# Mutating a minibinder against a bacterial nucleotidyl transferase domain

The surface covered by this 73-residue minibinder was a largely helical patch, rich in nonpolar side chains and edged with charged ones, on a bacterial polymerase nucleotidyl transferase domain-containing protein. All structures and binding outcomes described here came from computer models of the complex, and none was measured.

Target sequence: MASDWKKILESKQVQLTEFCQHYRVLKMELFGSATGDNFDEEKSDLDFLVQFTPMSPVEYANCFFGLREALNKLFNRSIDLVEINSIRNPYFLQSIEKSRVILYAA

Starting binder sequence: MKERRLMLGVAFWLEQLFGNNPKGQEFVKVLKKAAKNPKEAKKAIKQVEKLAKELGIEEYVDEIKDLLKKLAQ

Modelled complex:
């Protein structure tokens, strides 16, 4: 259940850390169904919230899409990657606040 | 083509930040066309400074122009 994903995340922590360092991540969090009891291990997307170091649009394009691809391969499933500064809906931020779980912090 | 992928990424970046702004939507469309067509990339070089100014992001004009110049070749 929720502990099953904790074991999966722990088993991949070294690779996750390497990706975050490579793609210049300041903070990465898991949110959504993977943090709760309703996660479908076969079909559910993994929802990541990410904050990058300050960077240009071209650097952003490289890091964002590179990280999403790396996470997709690491976890073998669809990835929903959301950059914190792109969120414009304050109700969205409130809705995920209690489900956010820190995976990486630089 | 690496430059096309990067330009589509820049367009995605604009869409994330300015997608609800009509001027942002315009800039996104210009860059998406430029990513696919060298003639459109050449036209976009002439537009980028105005489009960036309308959104307050003039600091990125040179970087976007450089990528457009590579696409226009």
């Amino acid at each position: 259940m929720a502990s099953d994903w904790k074991k999966i995340l722990e088993s991949k922590q070294v690779q996750l850390t390497e990706f975050c360092q490579h793609y210049r991540v300041l903070k990465m969090e898991l949110f959504g169904s993977a943090t709760g009891d309703n996660f479908d291990e076969e079909k559910s997307d993994l929802d990541f919230l990410v904050q990058f170091t300050p960077m240009s649009p071209v650097e952003y394009a490289n890091c964002f899409f590179g990280l999403r691809e790396a996470l997709n391969k690491l976890f073998n499933r669809s990835i929903d990657l959301v950059e914190i500064n792109s969120i414009r809906n304050p109700y969205f931020l409130q809705s995920i606040e209690k489900s956010r779980v820190i995976l990486y912090a630089a | 083509m690496k430059e096309r992928r990067l330009m589509l990424g820049v367009a995605f970046w604009l869409e994330q930040l300015f997608g609800n702004n009509p001027k942002g939507q315009e800039f996104v469309k210009v860059l998406k066309k430029a990513a696919k067509n060298p003639k459109e990339a050449k036209k976009a070089i002439k537009q980028v400074e105005k489009l960036a100014k309308e959104l307050g992001i003039e600091e990125y004009v040179d970087e976007i122009k450089d990528l457009l110049k590579k696409l226009a070749q």

The patch ran from the target's Met55 to Glu69 and took in a second stretch from Glu83 to Arg88. The binder met it with helices 1 and 4. Both chains had a tyrosine at position 60, so the two need keeping apart. Each variant was made from, and compared with, the best design so far.

## 1. L14A

The binder's Leu14, in helix 1, had no steady contact with the target. Shortening it to alanine was probably a neutral change for predicted binding. Ala14 made no steady contact either, which suggested that the position contributed little to the interface. The starting design stayed in place.

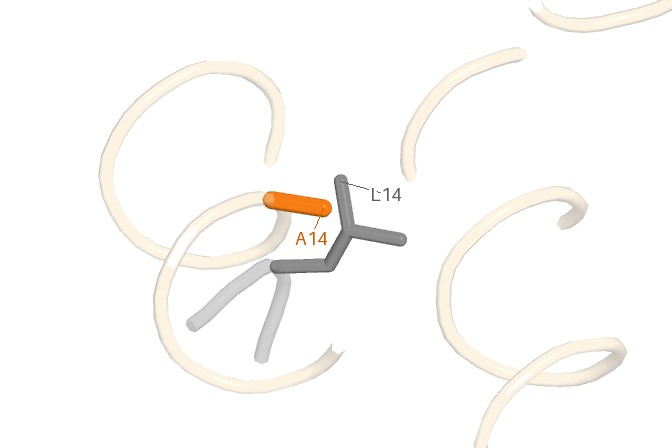
L14A, with no target residue near enough to draw; close-ups show the old side chain in gray, the new one in orange and target residues in blue. Throughout, dashed lines are the polar contacts of just the one model drawn; the text goes by what most predictions agree on, which may be fewer bonds.

## 2. Q16V

The binder's Gln16, in helix 1, hydrogen-bonded through its backbone to the target's Arg88. The predicted effect of Q16V was favorable for binding. Val16 kept that bond and packed against the target's Glu83 and Asn85. Elsewhere, the binder's Arg5 gained packing on Phe65, Glu63 gained packing on Pro57, and Trp13 formed a hydrogen bond to the Met55 backbone. A compact side chain may have let the whole binder seat more closely. Q16V was carried forward.

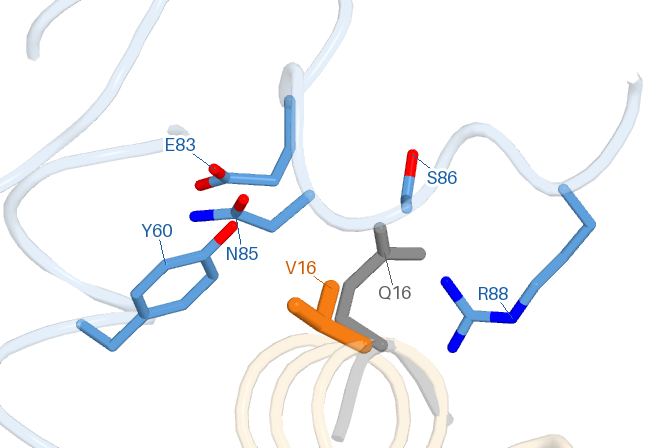
Q16V near the target's Tyr60, Glu83, Asn85, Ser86 and Arg88, with the old binder laid onto the new pose.

## 3. L6F+V10A

In helix 1, the binder's Leu6 lay against the target's Ala61 and Asn62, and Val10 against Pro57 and Val58. With L6F+V10A, the modelled hold on the target loosened greatly, and the binder could no longer be placed with confidence. Crowding at position 6 or lost packing at position 10 could have been responsible. Neither mutation was kept.

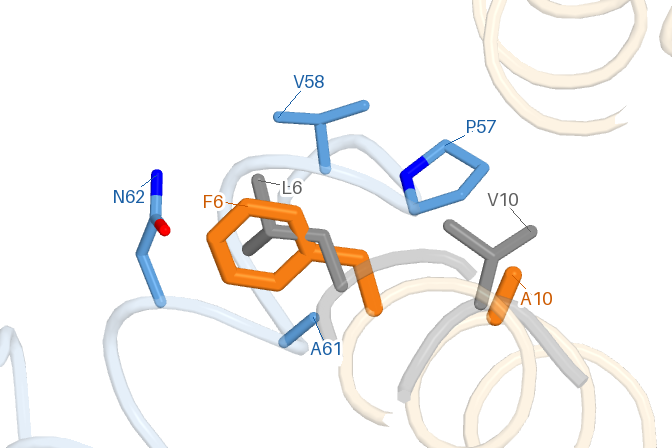
L6F+V10A beside the target's Pro57, Val58, Ala61 and Asn62.

## 4. W13A

The binder's Trp13, in helix 1, packed against the target's Pro57 and Tyr60 and hydrogen-bonded to the Met55 backbone. Cutting it back to alanine worsened predicted binding severely, leaving no reliable model of the complex. Tryptophan offers both a broad nonpolar face and a ring NH that donates a hydrogen bond, and alanine probably could replace neither. Trp13 was retained.

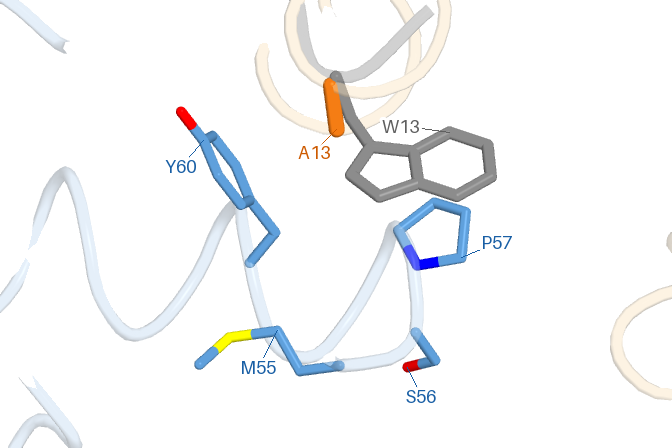
W13A beside the target's Met55, Ser56, Pro57 and Tyr60.

## 5. Y60K

The binder's own Tyr60, in helix 4, rested on the target's Ser56 and Pro57. Y60K gave what was probably a much worse binder, with no dependable position in the model. Aromatic rings stack well against proline, and a flexible, charged lysine was presumably a poor substitute for that flat surface. The mutation was dropped.

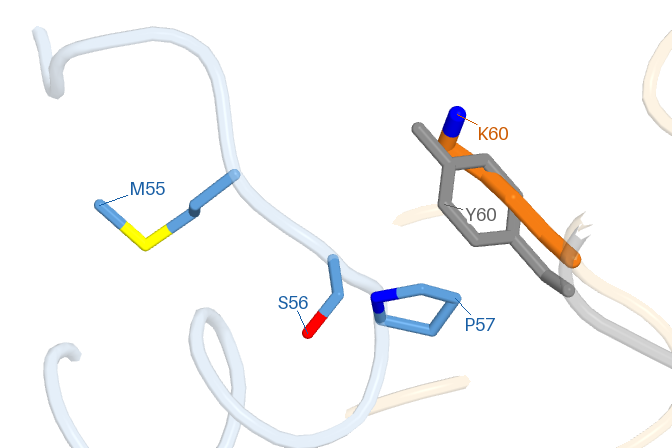
The binder's Y60K beside the target's Met55, Ser56 and Pro57.

## 6. E63N

The binder's Glu63, in helix 4, hydrogen-bonded to the target's Ser56 and the Val58 backbone, and packed against Pro57 and Val58. The computed effect of E63N was strongly unfavorable for binding, and the binder's placement became uncertain. Asparagine may have brought a polar group against this nonpolar spot without the reach to satisfy it, and it also favors helices less than glutamate does. Glu63 stayed.

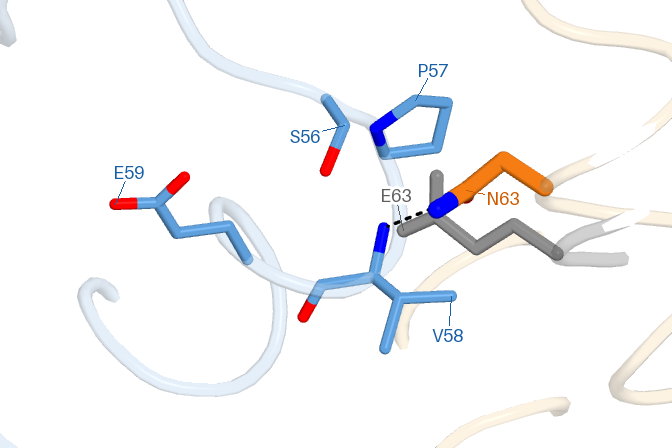
E63N beside the target's Ser56, Pro57, Val58 and Glu59.

## 7. L6F

This variant changed only the binder's Leu6, which sat against the target's Ala61 and Asn62. With L6F, the predicted hold loosened sharply, and no trustworthy arrangement emerged. The rigid ring was probably too bulky so close to the target helix. L6F alone was therefore enough to account for variant 3, leaving the effect of V10A unknown. Leu6 was kept.

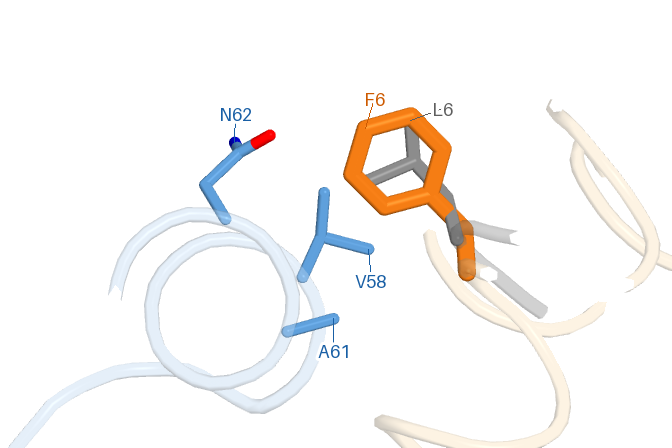
L6F beside the target's Val58, Ala61 and Asn62.

## 8. R5W+E63V

The binder's Arg5, in helix 1, packed on the target's Phe65, hydrogen-bonded to its backbone and formed a salt bridge with Glu69. The binder's Glu63 still touched Ser56, Pro57 and Val58. Together, R5W+E63V worsened predicted binding greatly. With no credible complex to inspect and both positions changed at once, the loss could not be assigned to either mutation. Both were discarded.

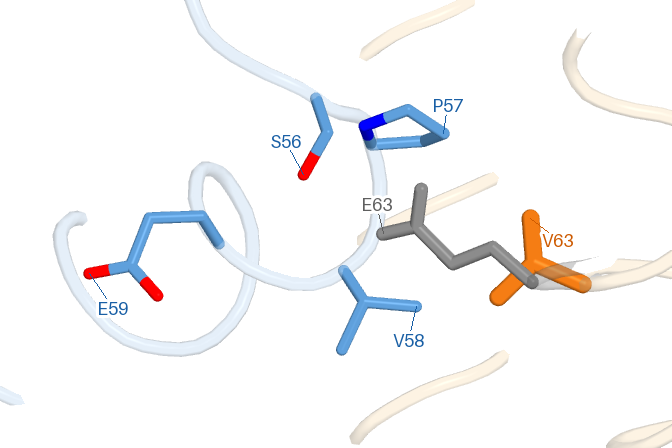
E63V beside the target's Ser56, Pro57, Val58 and Glu59.

## 9. W13L

Here leucine replaced the binder's Trp13, which touched the target's Pro57, Tyr60 and Met55 backbone. The model indicated that this was probably a far worse binder and could not settle where it sat. Since leucine is sizeable and nonpolar, hydrophobicity alone appeared insufficient: the site likely needed the ring's breadth, its hydrogen bond or both. Trp13 remained.

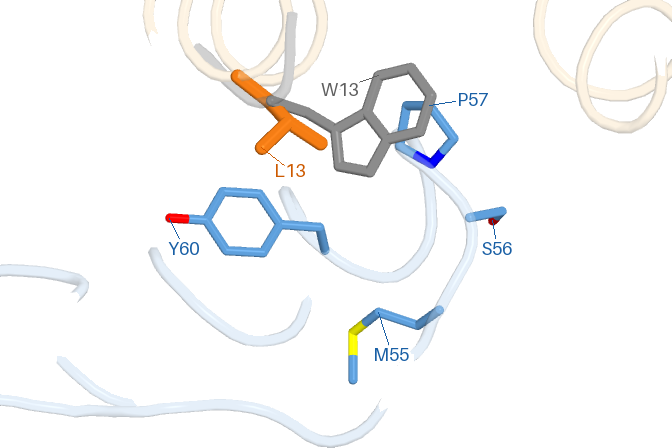
W13L beside the target's Met55, Ser56, Pro57 and Tyr60.

## 10. R5K+N20D

The binder's Arg5 engaged the target's Phe65 and Glu69, while Asn20, in the loop after helix 1, leaned on Arg88. The predicted effect of R5K+N20D was favorable for binding. Lys5 kept the packing on Phe65 but lost the hydrogen bond and the salt bridge, while Asp20 formed a salt bridge with Arg88. That new charge pair was a plausible source of the gain, though neither mutation was tested alone. Both were carried forward.

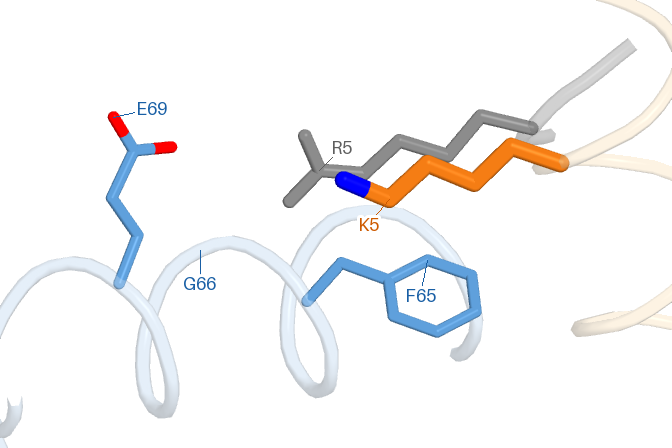
R5K beside the target's Phe65, Gly66 and Glu69.

## 11. F12L

The binder's Phe12, in helix 1, packed against the target's Tyr60, Phe64, Glu83 and Ser86. With F12L, the modelled hold tightened greatly. Leu12 still touched the aromatic Tyr60 and Phe64 but no longer reached the polar Glu83 and Ser86. The smaller side chain perhaps filled the nonpolar part of the site without crowding its polar rim. F12L joined the best design so far.

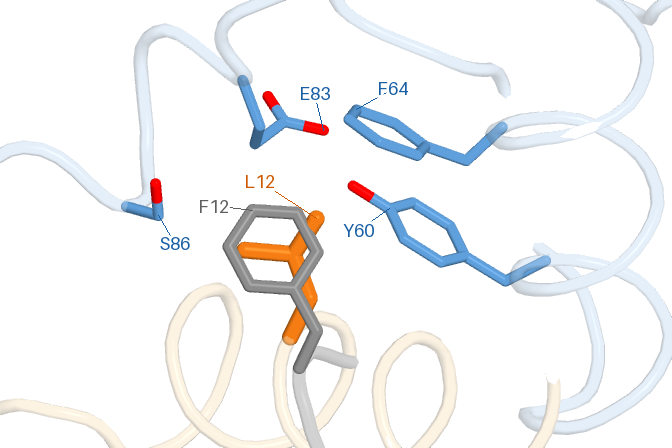
F12L among the target's Tyr60, Phe64, Glu83 and Ser86.

## 12. L12F+Y60F

The binder's Leu12 lay on the target's Tyr60 and Phe64, and the binder's Tyr60 on Ser56 and Pro57. Changing both to phenylalanine made predicted binding much worse. Phe12 again reached Glu83 and Ser86, while Phe60 kept the tyrosine's contacts. The binder's Trp13 lost its packing on Ser56, although Val16 regained a backbone hydrogen bond to Arg88 that had lapsed. Given variant 11, the restored ring at position 12 was the likelier cause. Neither mutation was adopted.

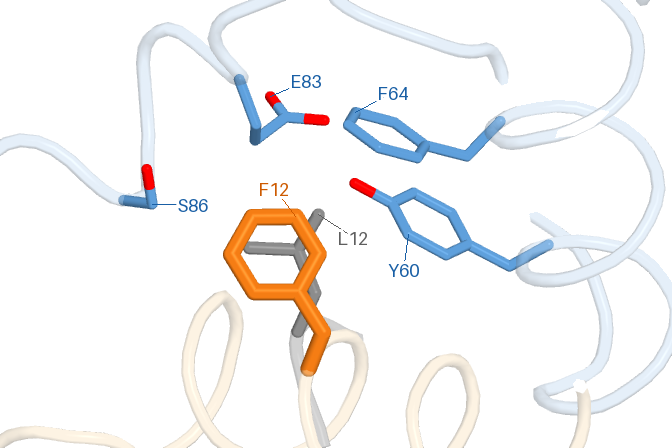
L12F among the target's Tyr60, Phe64, Glu83 and Ser86.

## 13. K5M

The binder's Lys5 packed on the target's Phe65, with its positive charge close to that of Arg68. In the predictions, K5M was probably a neutral change. Met5 kept the packing and removed the like-charge pairing, so that repulsion had apparently cost little. A long, flexible side chain seemed adequate with or without a charge. Lys5 stayed.

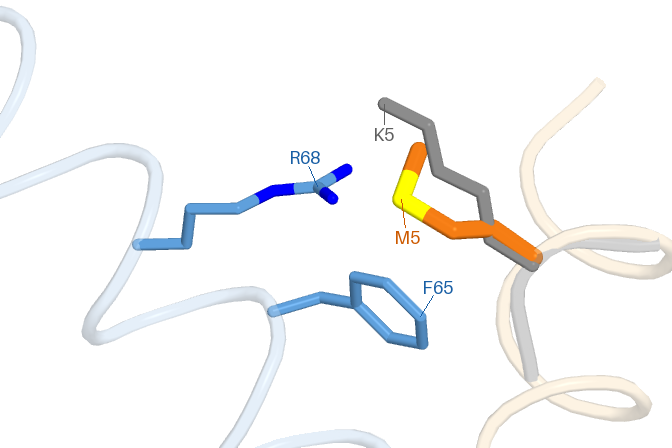
K5M beside the target's Phe65 and Arg68.

## 14. G19Y

The binder's Gly19, in the loop after helix 1, only grazed the target's Arg88. The computed effect of G19Y was unfavorable for binding. Tyr19 packed against Arg88, but the neighboring Asp20 lost both its packing and its salt bridge there. The ring seemed to displace a more useful interaction, and losing glycine's flexibility may also have strained the loop. Gly19 was retained.

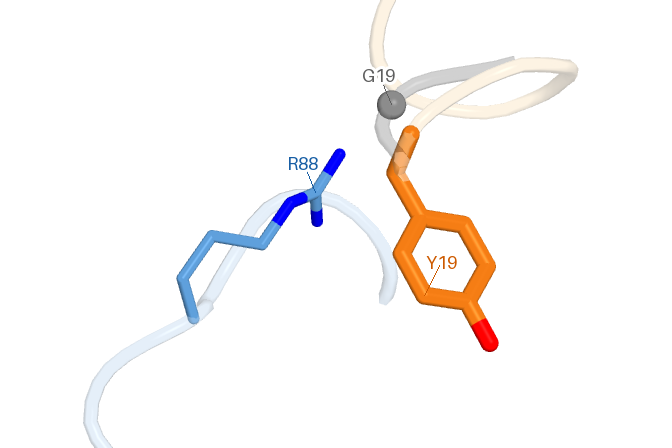
G19Y beside the target's Arg88.

## 15. V16R

The binder's Val16 nestled against the target's Glu83, Asn85 and Ser86. With V16R, the predicted hold loosened greatly. Arg16 kept those contacts, reached the target's Tyr60 and made a backbone hydrogen bond to Arg88, so the contacts alone did not explain the loss. It formed no salt bridge with Glu83, and confining a long, charged side chain near Arg88 may have been costly. Val16 was kept.

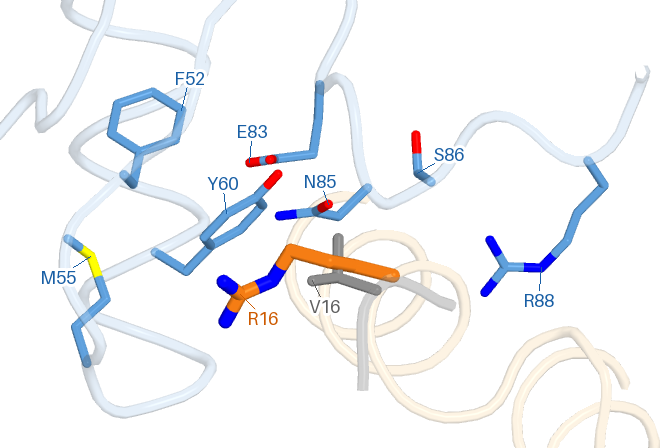
V16R among target residues including Tyr60, Glu83, Asn85, Ser86 and Arg88.

## 16. E63V

The binder's Glu63 now packed on the target's Pro57 and Val58 and hydrogen-bonded to the Val58 backbone. E63V on its own left predicted binding about the same. Val63 only brushed Val58, and the binder's Leu6, Val10 and Ile64 lost their packing on Ala61, Val58 and Pro57, respectively. Why these losses cost so little was unclear, but Glu63's hydrogen bond appeared dispensable in this design. The result cast suspicion on R5W in variant 8, although the binder had changed since then. Glu63 stayed.

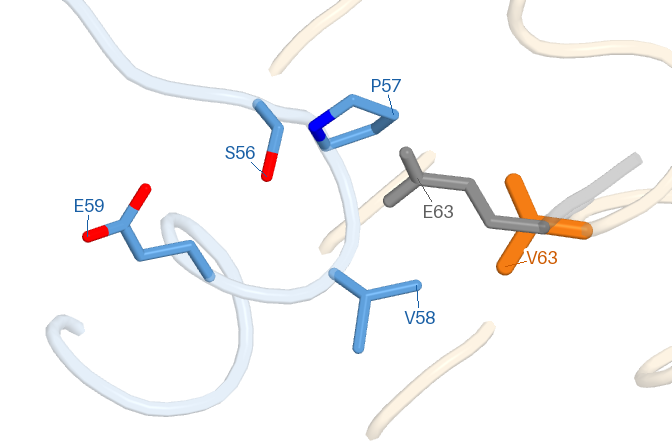
E63V beside the target's Ser56, Pro57, Val58 and Glu59.

## 17. Y60F

This variant removed only the hydroxyl of the binder's Tyr60, which rested on the target's Ser56 and Pro57. For modelled binding, it was probably a neutral change. Phe60 made the same contacts, suggesting, alongside Y60K, that the ring was what mattered. This also supported L12F as the cause of the loss in variant 12. Tyr60 remained.

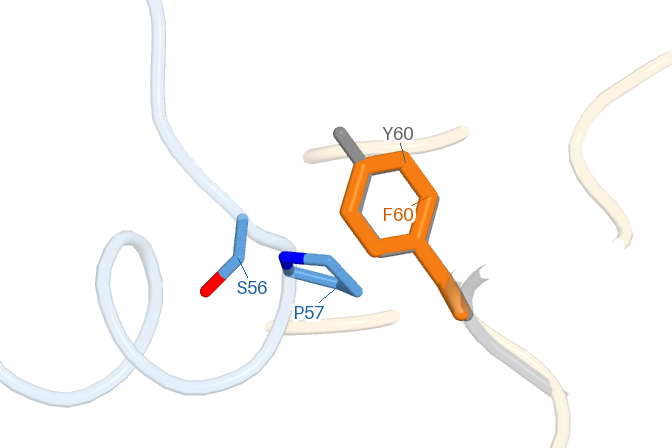
The binder's Y60F beside the target's Ser56 and Pro57.

## 18. W13D+Y60F

The binder's Trp13 hydrogen-bonded to the target's Met55 backbone and packed on Ser56, Pro57 and Tyr60, while the binder's Tyr60 shared Ser56 and Pro57. The predicted effect of W13D+Y60F was strongly unfavorable for binding, with no convincing placement of the binder. Because Y60F alone had been neutral, W13D was the probable cause: aspartate offered neither a ring nor a hydrogen-bond donor, and brought charge to a largely nonpolar site. Both mutations were dropped.

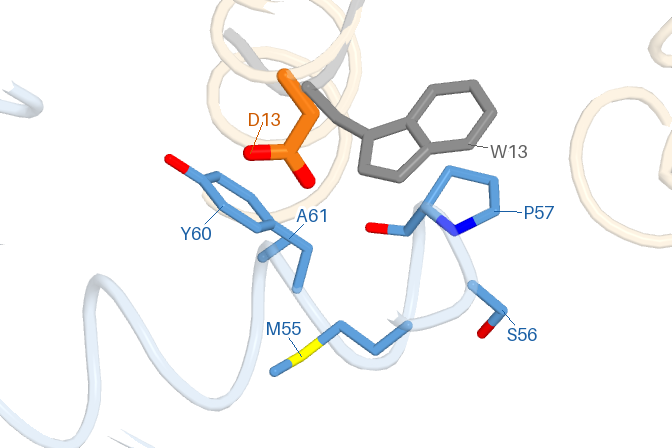
W13D near the target's Met55, Ser56, Pro57, Tyr60 and Ala61, with the variant laid onto the earlier design's pose.

## The final design and what the target wants

The best design overall was variant 11, carrying R5K+F12L+Q16V+N20D. It was predicted to bind far better than the starting design, and its interface was modelled with confidence.

Final binder sequence: MKERKLMLGVALWLEVLFGDNPKGQEFVKVLKKAAKNPKEAKKAIKQVEKLAKELGIEEYVDEIKDLLKKLAQ

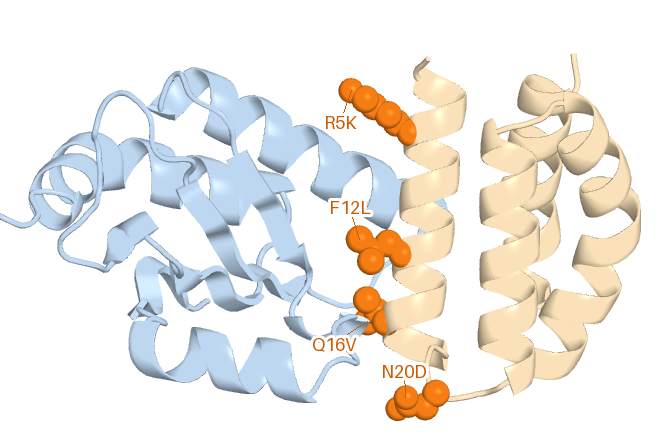
The whole final complex, with the target in pale blue, the binder in pale orange and the side chains that differ from the start as orange spheres.

The predictions favored a nonpolar core around the target's Pro57. This meant tryptophan at binder position 13, which also bonded to the Met55 backbone, and an aromatic ring, tyrosine or phenylalanine, at binder position 60. The binder's Val10 and Ile64 packed on Pro57 too, though neither was tested alone.

Along the rest of helix 1, the predictions favored moderately sized aliphatic side chains: Leu6 against the target's Ala61 and Asn62, Leu12 against Tyr60 and Phe64, and Val16 against Glu83, Asn85 and Ser86. In the following loop, they favored keeping Gly19 beside an Asp20 paired with the target's Arg88, although Asp20 was only ever introduced together with Lys5. There was more freedom at binder position 5 (lysine or methionine), 14 (leucine or alanine) and 63 (glutamate or valine).

The choices to avoid, according to the predictions, were smaller replacements for Trp13, phenylalanine at binder position 6 or 12, arginine at 16, tyrosine at 19, lysine at 60 and asparagine at 63. On this surface, a side chain that fitted its site was favored over one that simply touched more of the target.